Client: The target is an NYN domain-containing protein from unclassified Candidatus Peregrinibacteria.

Target sequence: MDKKERVYVYIDGGNLYHNLKQTNCSSMKFDFKKFVESFVGERKLEGVRYYIGQIKPIDGDKKSQNLHKHQQILFEKLKKAGFYVVRGHIRQIGKIFTEKGVDVRIGIDLVEGAYEDRYDRAILISSDGDLAPAVEMVTRKGKKVEIVGFEHKPSYSLIQKTNTYHSVKKSDLDKFMPEQT

Starting binder: MSIVDLIKKKLIQLIAKLDKEDFDQFLDFARDPSDEKLKKSKKGSIVHNAKALFAALAMAGEPVEKAKKKYPYGAEVLDEVEKEDKKEKKKKN

Here is the predicted structure of the unmutated complex.
């Protein structure tokens, strides 16, 4: 009947991975799609971008090679869930966004999405306070921003820039993990 | 705080201040950087400084001498960011 609010999701993949590990949730078993859908609800999901720096396999270093292999498996899982995995593919120097500029890339994409009218509301799954200027800018352009962070690592600068902050507890994560027998 | 962290923080601040026209100019530069595209903006403008900071961030991922040849304007801005960071630390002390 009425037009649904358009939602675009931006995920700091490194931050999310770290928080899942600290709460003993395996990223290989975690249901990322269900997790995102729990915040989107009945609104129209326009897209999901997952930002992560690539782990480089180093010759003679089995630890780095194993981490790289597991990361590639994770990327395929995310792609199957309908996520766009951002690896810095937009620029000839795009490697910089995947290694040292992921936060800058998220900020660029938030601002671009606001100017291109790609969403009515952004859901930012991140605790990086350096994104606060981008959040403030898109809000001034009439967009709404929701922040999803973890209870054990809140970001006060992001909290102050938005009216909607979701604090995820470990107990909230169980429904996104496979059932144990 | 590392110099890369300072560049990232400042770059996000500048990008958030760009109007649509300047933001599109910044994106065109970031897609395929060149001295020609950098000089399209007035030196000292927000969009020019954003382009230069982006170039400086790219330099941080390469050996210093190679980066200086590839992104000469980035090296100048990087020096200014380092000066501003030192001034801010002195004010705190």
């Amino acid at each position: 009947m009425d037009k649904k609010e358009r939602v675009y999701v931006y995920i700091d993949g490194g931050n999310l991975y770290h928080n899942l590990k600290q709460t003993n949730c395996s990223s290989m078993k975690f249901d990322f799609k269900k997790f995102v859908e729990s915040f989107v609800g009945e609104r129209k999901l326009e897209g999901v971008r997952y930002y992560i720096g690539q782990i480089k396999p180093i010759d003679g270093d089995k630890k780095s090679q194993n981490l790289h292999k597991h990361q590639q498996i994770l990327f395929e899982k995310l792609k199957k869930a309908g996520f766009y995995v951002v690896r810095g593919h937009i620029r000839q120097i795009g490697k910089i966004f995947t290694e040292k500029g992921v936060d800058v890339r998220i900020g660029i994409d938030l601002v671009e999405g606001a100017y291109e009218d790609r969403y009515d509301r952004a859901i930012l799954i991140s605790s990086d306070g350096d994104l606060a200027p981008a959040v403030e800018m898109v809000t001034r352009k009439g967009k709404k921003v929701e922040i999803v962070g973890f209870e054990h690592k809140p970001s006060y600068s992001l909290i102050q820039k938005t009216n909607t902050y979701h604090s995820v507890k470990k107990s909230d994560l169980d429904k996104f993990m496979p059932e144990q027998t | 705080m590392s110099i890369v962290d300072l560049i990232k923080k400042k770059l996000i601040q500048l990008i958030a201040k760009l109007d649509k026209e300047d933001f599109d100019q910044f994106l065109d530069f970031a897609r395929d950087p060149s001295d020609e595209k950098l000089k399209k903006s007035k030196k000292g403008s927000i969009v020019h400084n954003a382009k230069a900071l982006f170039a400086a961030l790219a330099m941080a991922g390469e050996p210093v001498e190679k980066a200086k040849k590839k992104y000469p304007y980035g090296a100048e801005v990087l020096d200014e960011v380092e000066k501003e960071d030192k001034k801010e630390k002195k004010k705190k002390n």

Consultant: Every structure and binding effect discussed here is computed, not measured.

Client: What does L27K+E62D do in the first round?

Consultant: Binder L27, in helix 2, rests against target E112, while the binder's loop residue E62 has no stable contact. Computed binding stays about level, so the starting design remains the incumbent, our running best. K27 keeps the packing and adds a salt bridge to E112. The cost of drawing both charges out of water may offset their attraction.

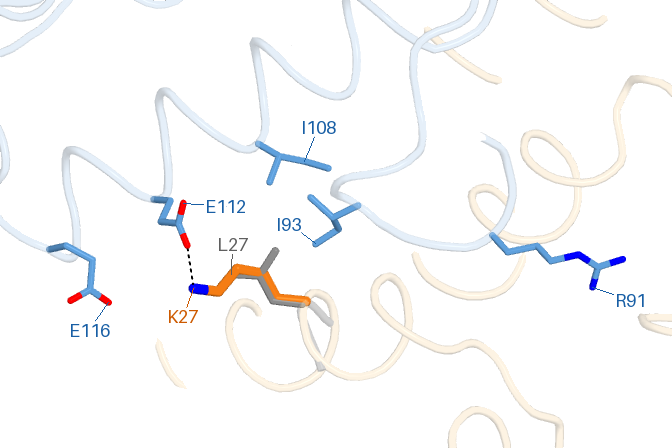
Binder swap L27K near target E112 and E116, with the old side chain gray, the new one orange and target residues blue. Only one of the repeated predictions is pictured each time, with dashes for its possible hydrogen bonds; a bond that most other predictions lack is treated as absent in the text.

Client: How about K8S+K51M?

Consultant: Binder K8, in helix 1, forms a salt bridge with target D103 and lies against V104. Binder K51, in helix 4, has no lasting target partner. Computed binding goes up, and both swaps enter the incumbent. S8 only grazes target K100, D103 and V104, M51 gains no partner, and binder I12 loses its contact with target D130. These contacts don't explain the gain, and neither swap can be credited alone.

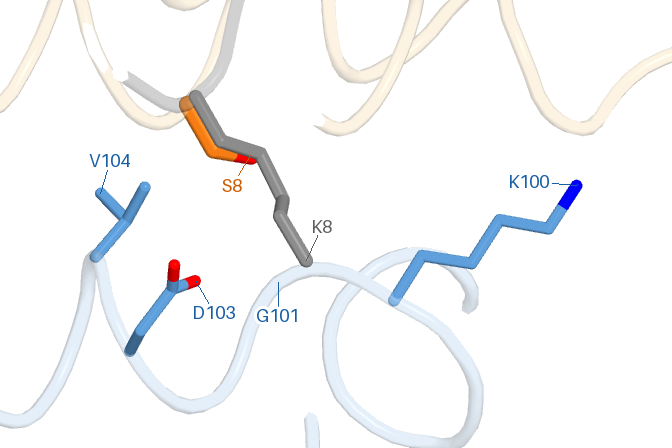
Binder swap K8S beside target K100, D103 and V104.

Client: What happens with F23Q?

Consultant: Binder F23, in helix 2, sets its ring against target V111, E112 and Y115. Computed binding goes down sharply, and the binder can no longer be placed reliably. Polar, flexible glutamine is probably a poor substitute for a nonpolar ring fitted to this helical surface.

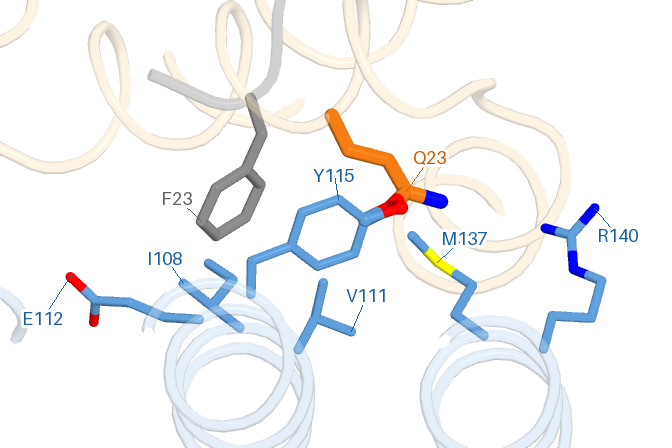
Binder swap F23Q among target I108, V111, E112 and Y115.

Client: And S41F?

Consultant: S41 sits in a binder loop without a regular target contact. There is little change in computed binding, so the incumbent stays. The binder shifts on the target, but F41 finds no steady partner either, suggesting the ring has nothing within reach to cover.

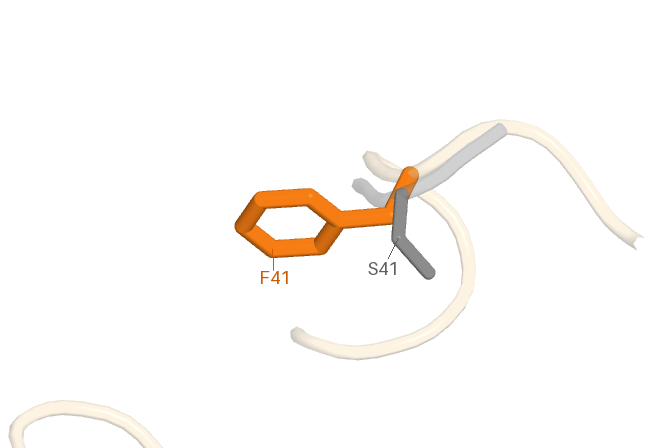
Binder swap S41F, with no target residue near enough to draw.

Client: What does L27R give?

Consultant: This again replaces the helix 2 leucine touching target E112. Computed binding is essentially unchanged, and leucine stays. R27 retains the packing and forms salt bridges with target E112 and E116, but also approaches the target's positive R118. That repulsion may offset some benefit, though lysine's salt bridge brings no clear gain here either.

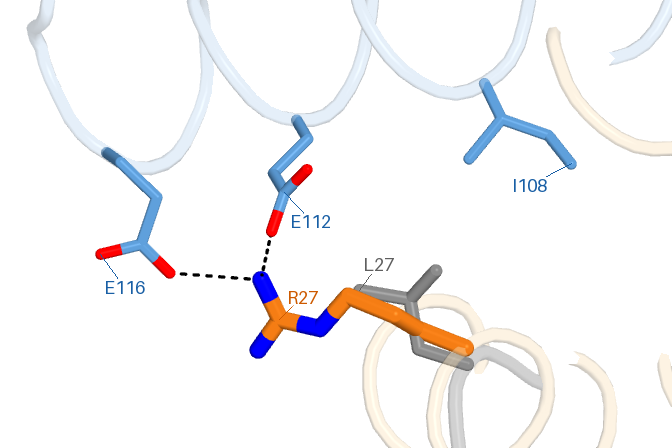
Binder swap L27R near target I108, E112 and E116.

Client: How does F23P fare?

Consultant: It removes the binder ring that covers target V111, E112 and Y115. Down goes computed binding, by a large margin. No dependable arrangement of the complex emerges. Proline likely sacrifices the ring's packing, and it may also disturb helix 2 because it cannot donate a backbone hydrogen bond.

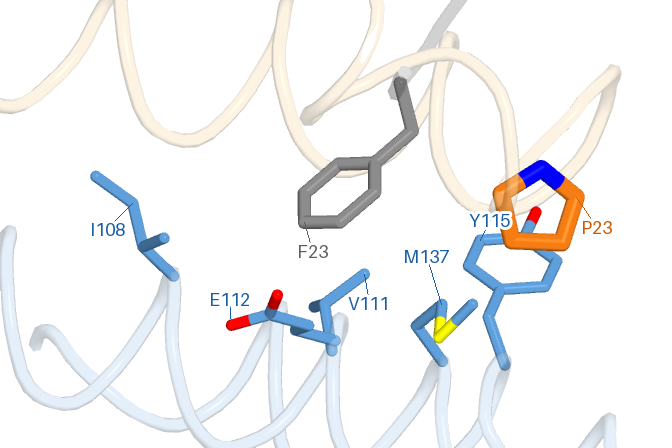
Binder swap F23P, overlaid on the incumbent's pose, beside target V111, E112 and Y115.

Client: What about V4I+K70L?

Consultant: Binder V4, in helix 1, touches target K100, while binder K70, in helix 5, has no persistent contact. Computed binding holds about steady, and neither swap is kept. I4 still meets K100, L70 stays unengaged, and binder I12 picks up target L131. Isoleucine seems to do much the same job as the similarly branched valine.

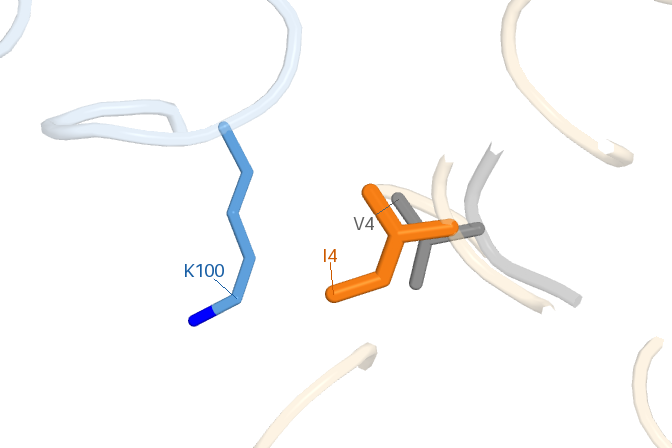
Binder swap V4I beside target K100.

Client: How does the round with F23V+L57Y go?

Consultant: Binder F23 lies on target V111, E112 and Y115, and binder L57, in helix 4, meets target I96 and V104. Computed binding goes far down, leaving the new contacts too uncertain to describe. Valine may be too short to replace the ring, and tyrosine may crowd its neighbours. The other F23 swaps make valine a suspect, but this round cannot separate the two.

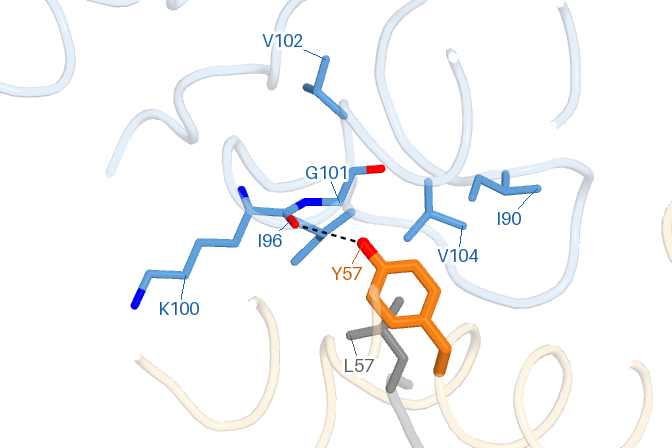
Binder swap L57Y near target I96, K100 and V104.

Client: And F54Y+D79E?

Consultant: Binder F54, in helix 4, leans on target I93 and F97. Binder D79, in helix 6, has no stable partner across the interface. Computed binding hardly moves, and the incumbent stands. Y54 merely brushes target I108, and E79 makes no lasting contact. The original ring's contacts may therefore contribute little.

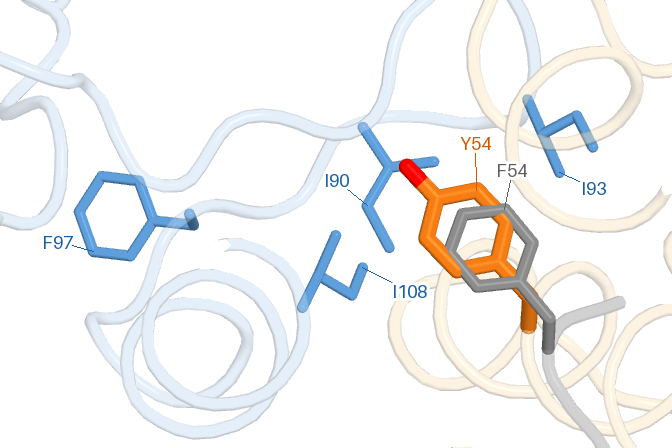
Binder swap F54Y among target I93, F97 and I108.

Client: What comes of K9R+A58G?

Consultant: Binder K9, in helix 1, rests on target D130, and binder A58, in helix 4, on target I93. The pair leaves computed binding about where it is and isn't carried forward. R9 keeps its packing and adds a salt bridge to D130, while G58 only skims target K95. A gain and a loss might cancel, or both swaps might matter little.

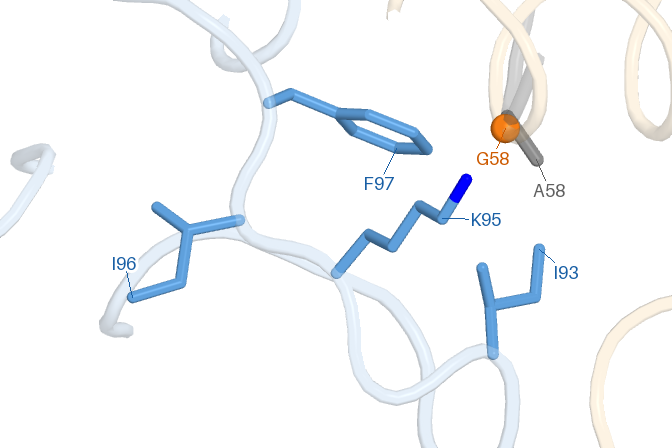
Binder swap A58G near target I93 and K95.

Client: What does F54L do?

Consultant: This replaces the helix 4 ring against target I93 and F97, with no accompanying swap. Computed binding is much the same, so F54 stays. L54 has just a glancing contact with target I96. Together with the tyrosine result, this suggests that packing on I93 and F97 from this position is dispensable.

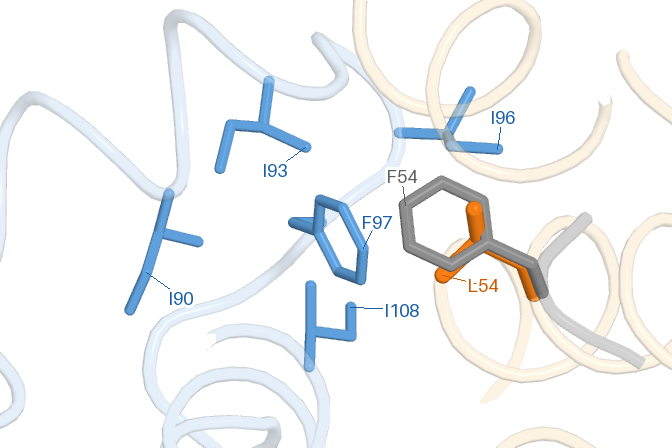
Binder swap F54L among target I93, I96 and F97.

Client: How about R31K?

Consultant: Binder R31, in helix 2, makes a salt bridge with target E112. No clear change in computed binding follows, and the incumbent keeps arginine. K31 loses the bridge and lightly touches target R91 and I93, so that charge pair is probably not a major support.

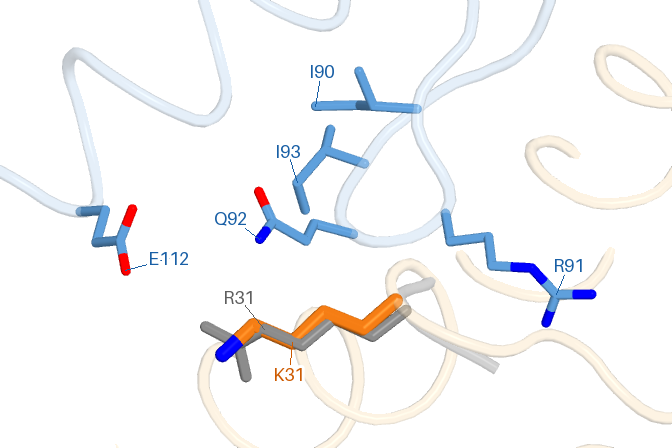
Binder swap R31K near target R91, I93 and E112.

Client: And A52V?

Consultant: Binder A52 is in helix 4, with no consistent target contact. Computed binding goes up, and V52 joins S8 and M51 in the incumbent. The valine has no steady target contact either, but elsewhere binder D5 now packs against target K100 and forms a salt bridge with it. The larger side chain might adjust how the binder's helices fit together, though that indirect explanation is only an inference.

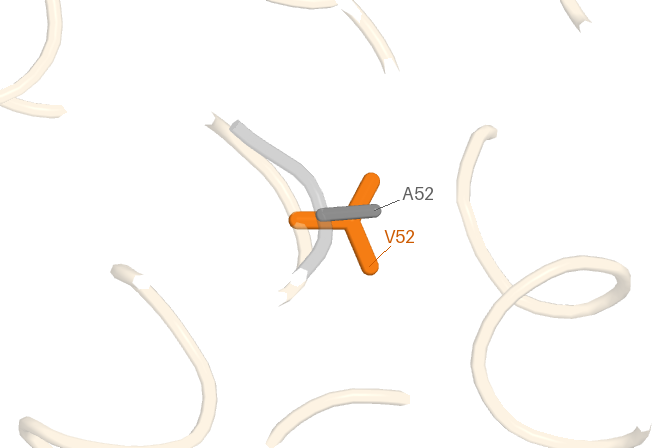
Binder swap A52V, with no target residue close enough to show.

Client: What happens with F23Y?

Consultant: In the incumbent, binder F23 contacts target I108, V111, E112 and Y115. With the added hydroxyl, computed binding goes down steeply, and the swap is dropped. Y23 still lies against V111, E112 and Y115, but trades packing on I108 for a hydrogen bond to its backbone. Fitting a polar group into this snug, largely nonpolar site plausibly costs more than the bond repays.

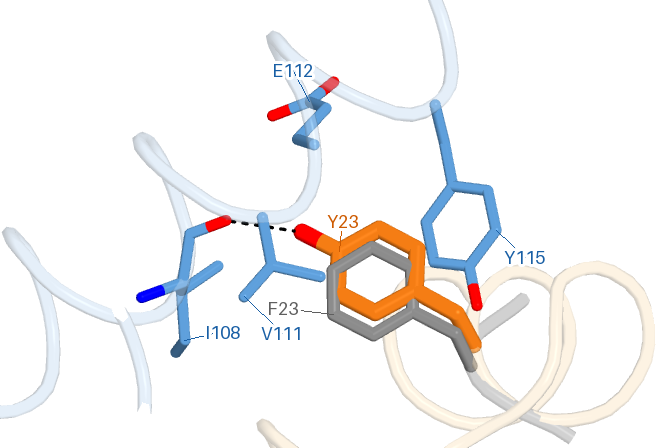
Binder swap F23Y against target I108, V111, E112 and Y115.

Client: What does K20V+F26M give?

Consultant: Both sit in binder helix 2. K20 lies against target Y115, shares a backbone hydrogen bond with it, and forms a salt bridge with target E116. Binder F26 covers target I108. Computed binding goes down heavily, so the incumbent stays. With no trustworthy placement, the new contacts are unknown. Valine lacks lysine's reach and charge, and methionine lacks the flat ring, so either swap or both could be responsible.

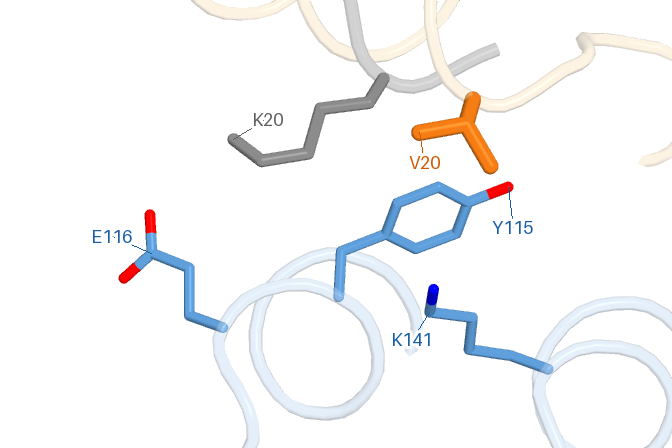
Binder swap K20V near target Y115, E116 and K141.

Client: Which design is best overall?

Consultant: The one carrying K8S+K51M+A52V, whose computed binding is far above that of the start.

Final binder: MSIVDLISKKLIQLIAKLDKEDFDQFLDFARDPSDEKLKKSKKGSIVHNAMVLFAALAMAGEPVEKAKKKYPYGAEVLDEVEKEDKKEKKKKN

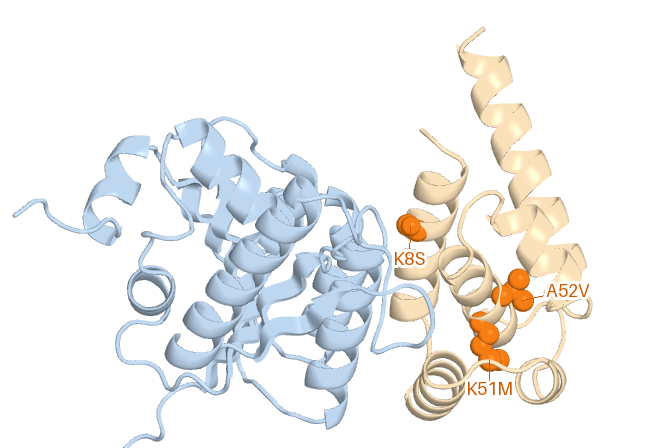
The whole final complex, with the target pale blue, the binder pale orange and side chains that differ from the start as orange spheres.

Client: So what does this target want from a binder?

Consultant: The predictions favor nonpolar side chains covering the target's helical surface at V104, I108, V111 and Y115. The clearest preference is phenylalanine at binder position 23, where even tyrosine is costly. Binder K20, reaching target Y115 and E116, and F26, on target I108, are worth keeping, though their evidence comes from one combined round.

In the model, binder L11, I12, I15 and L57 extend the nonpolar face, while I12, Q13 and A16 cover target P133. None of these is tested alone. The favored design also has a small serine at binder position 8, methionine at 51 and valine at 52, all with little or no direct contact, and its acidic D5 pairs with target K100.

Binder positions 4, 27, 31 and 54 tolerate the swaps tried, and extra salt bridges from positions 9 or 27 bring no clear predicted gain. Above all, the predictions favor preserving the close nonpolar fit of helix 2 and avoiding polar, short or helix-breaking replacements for F23.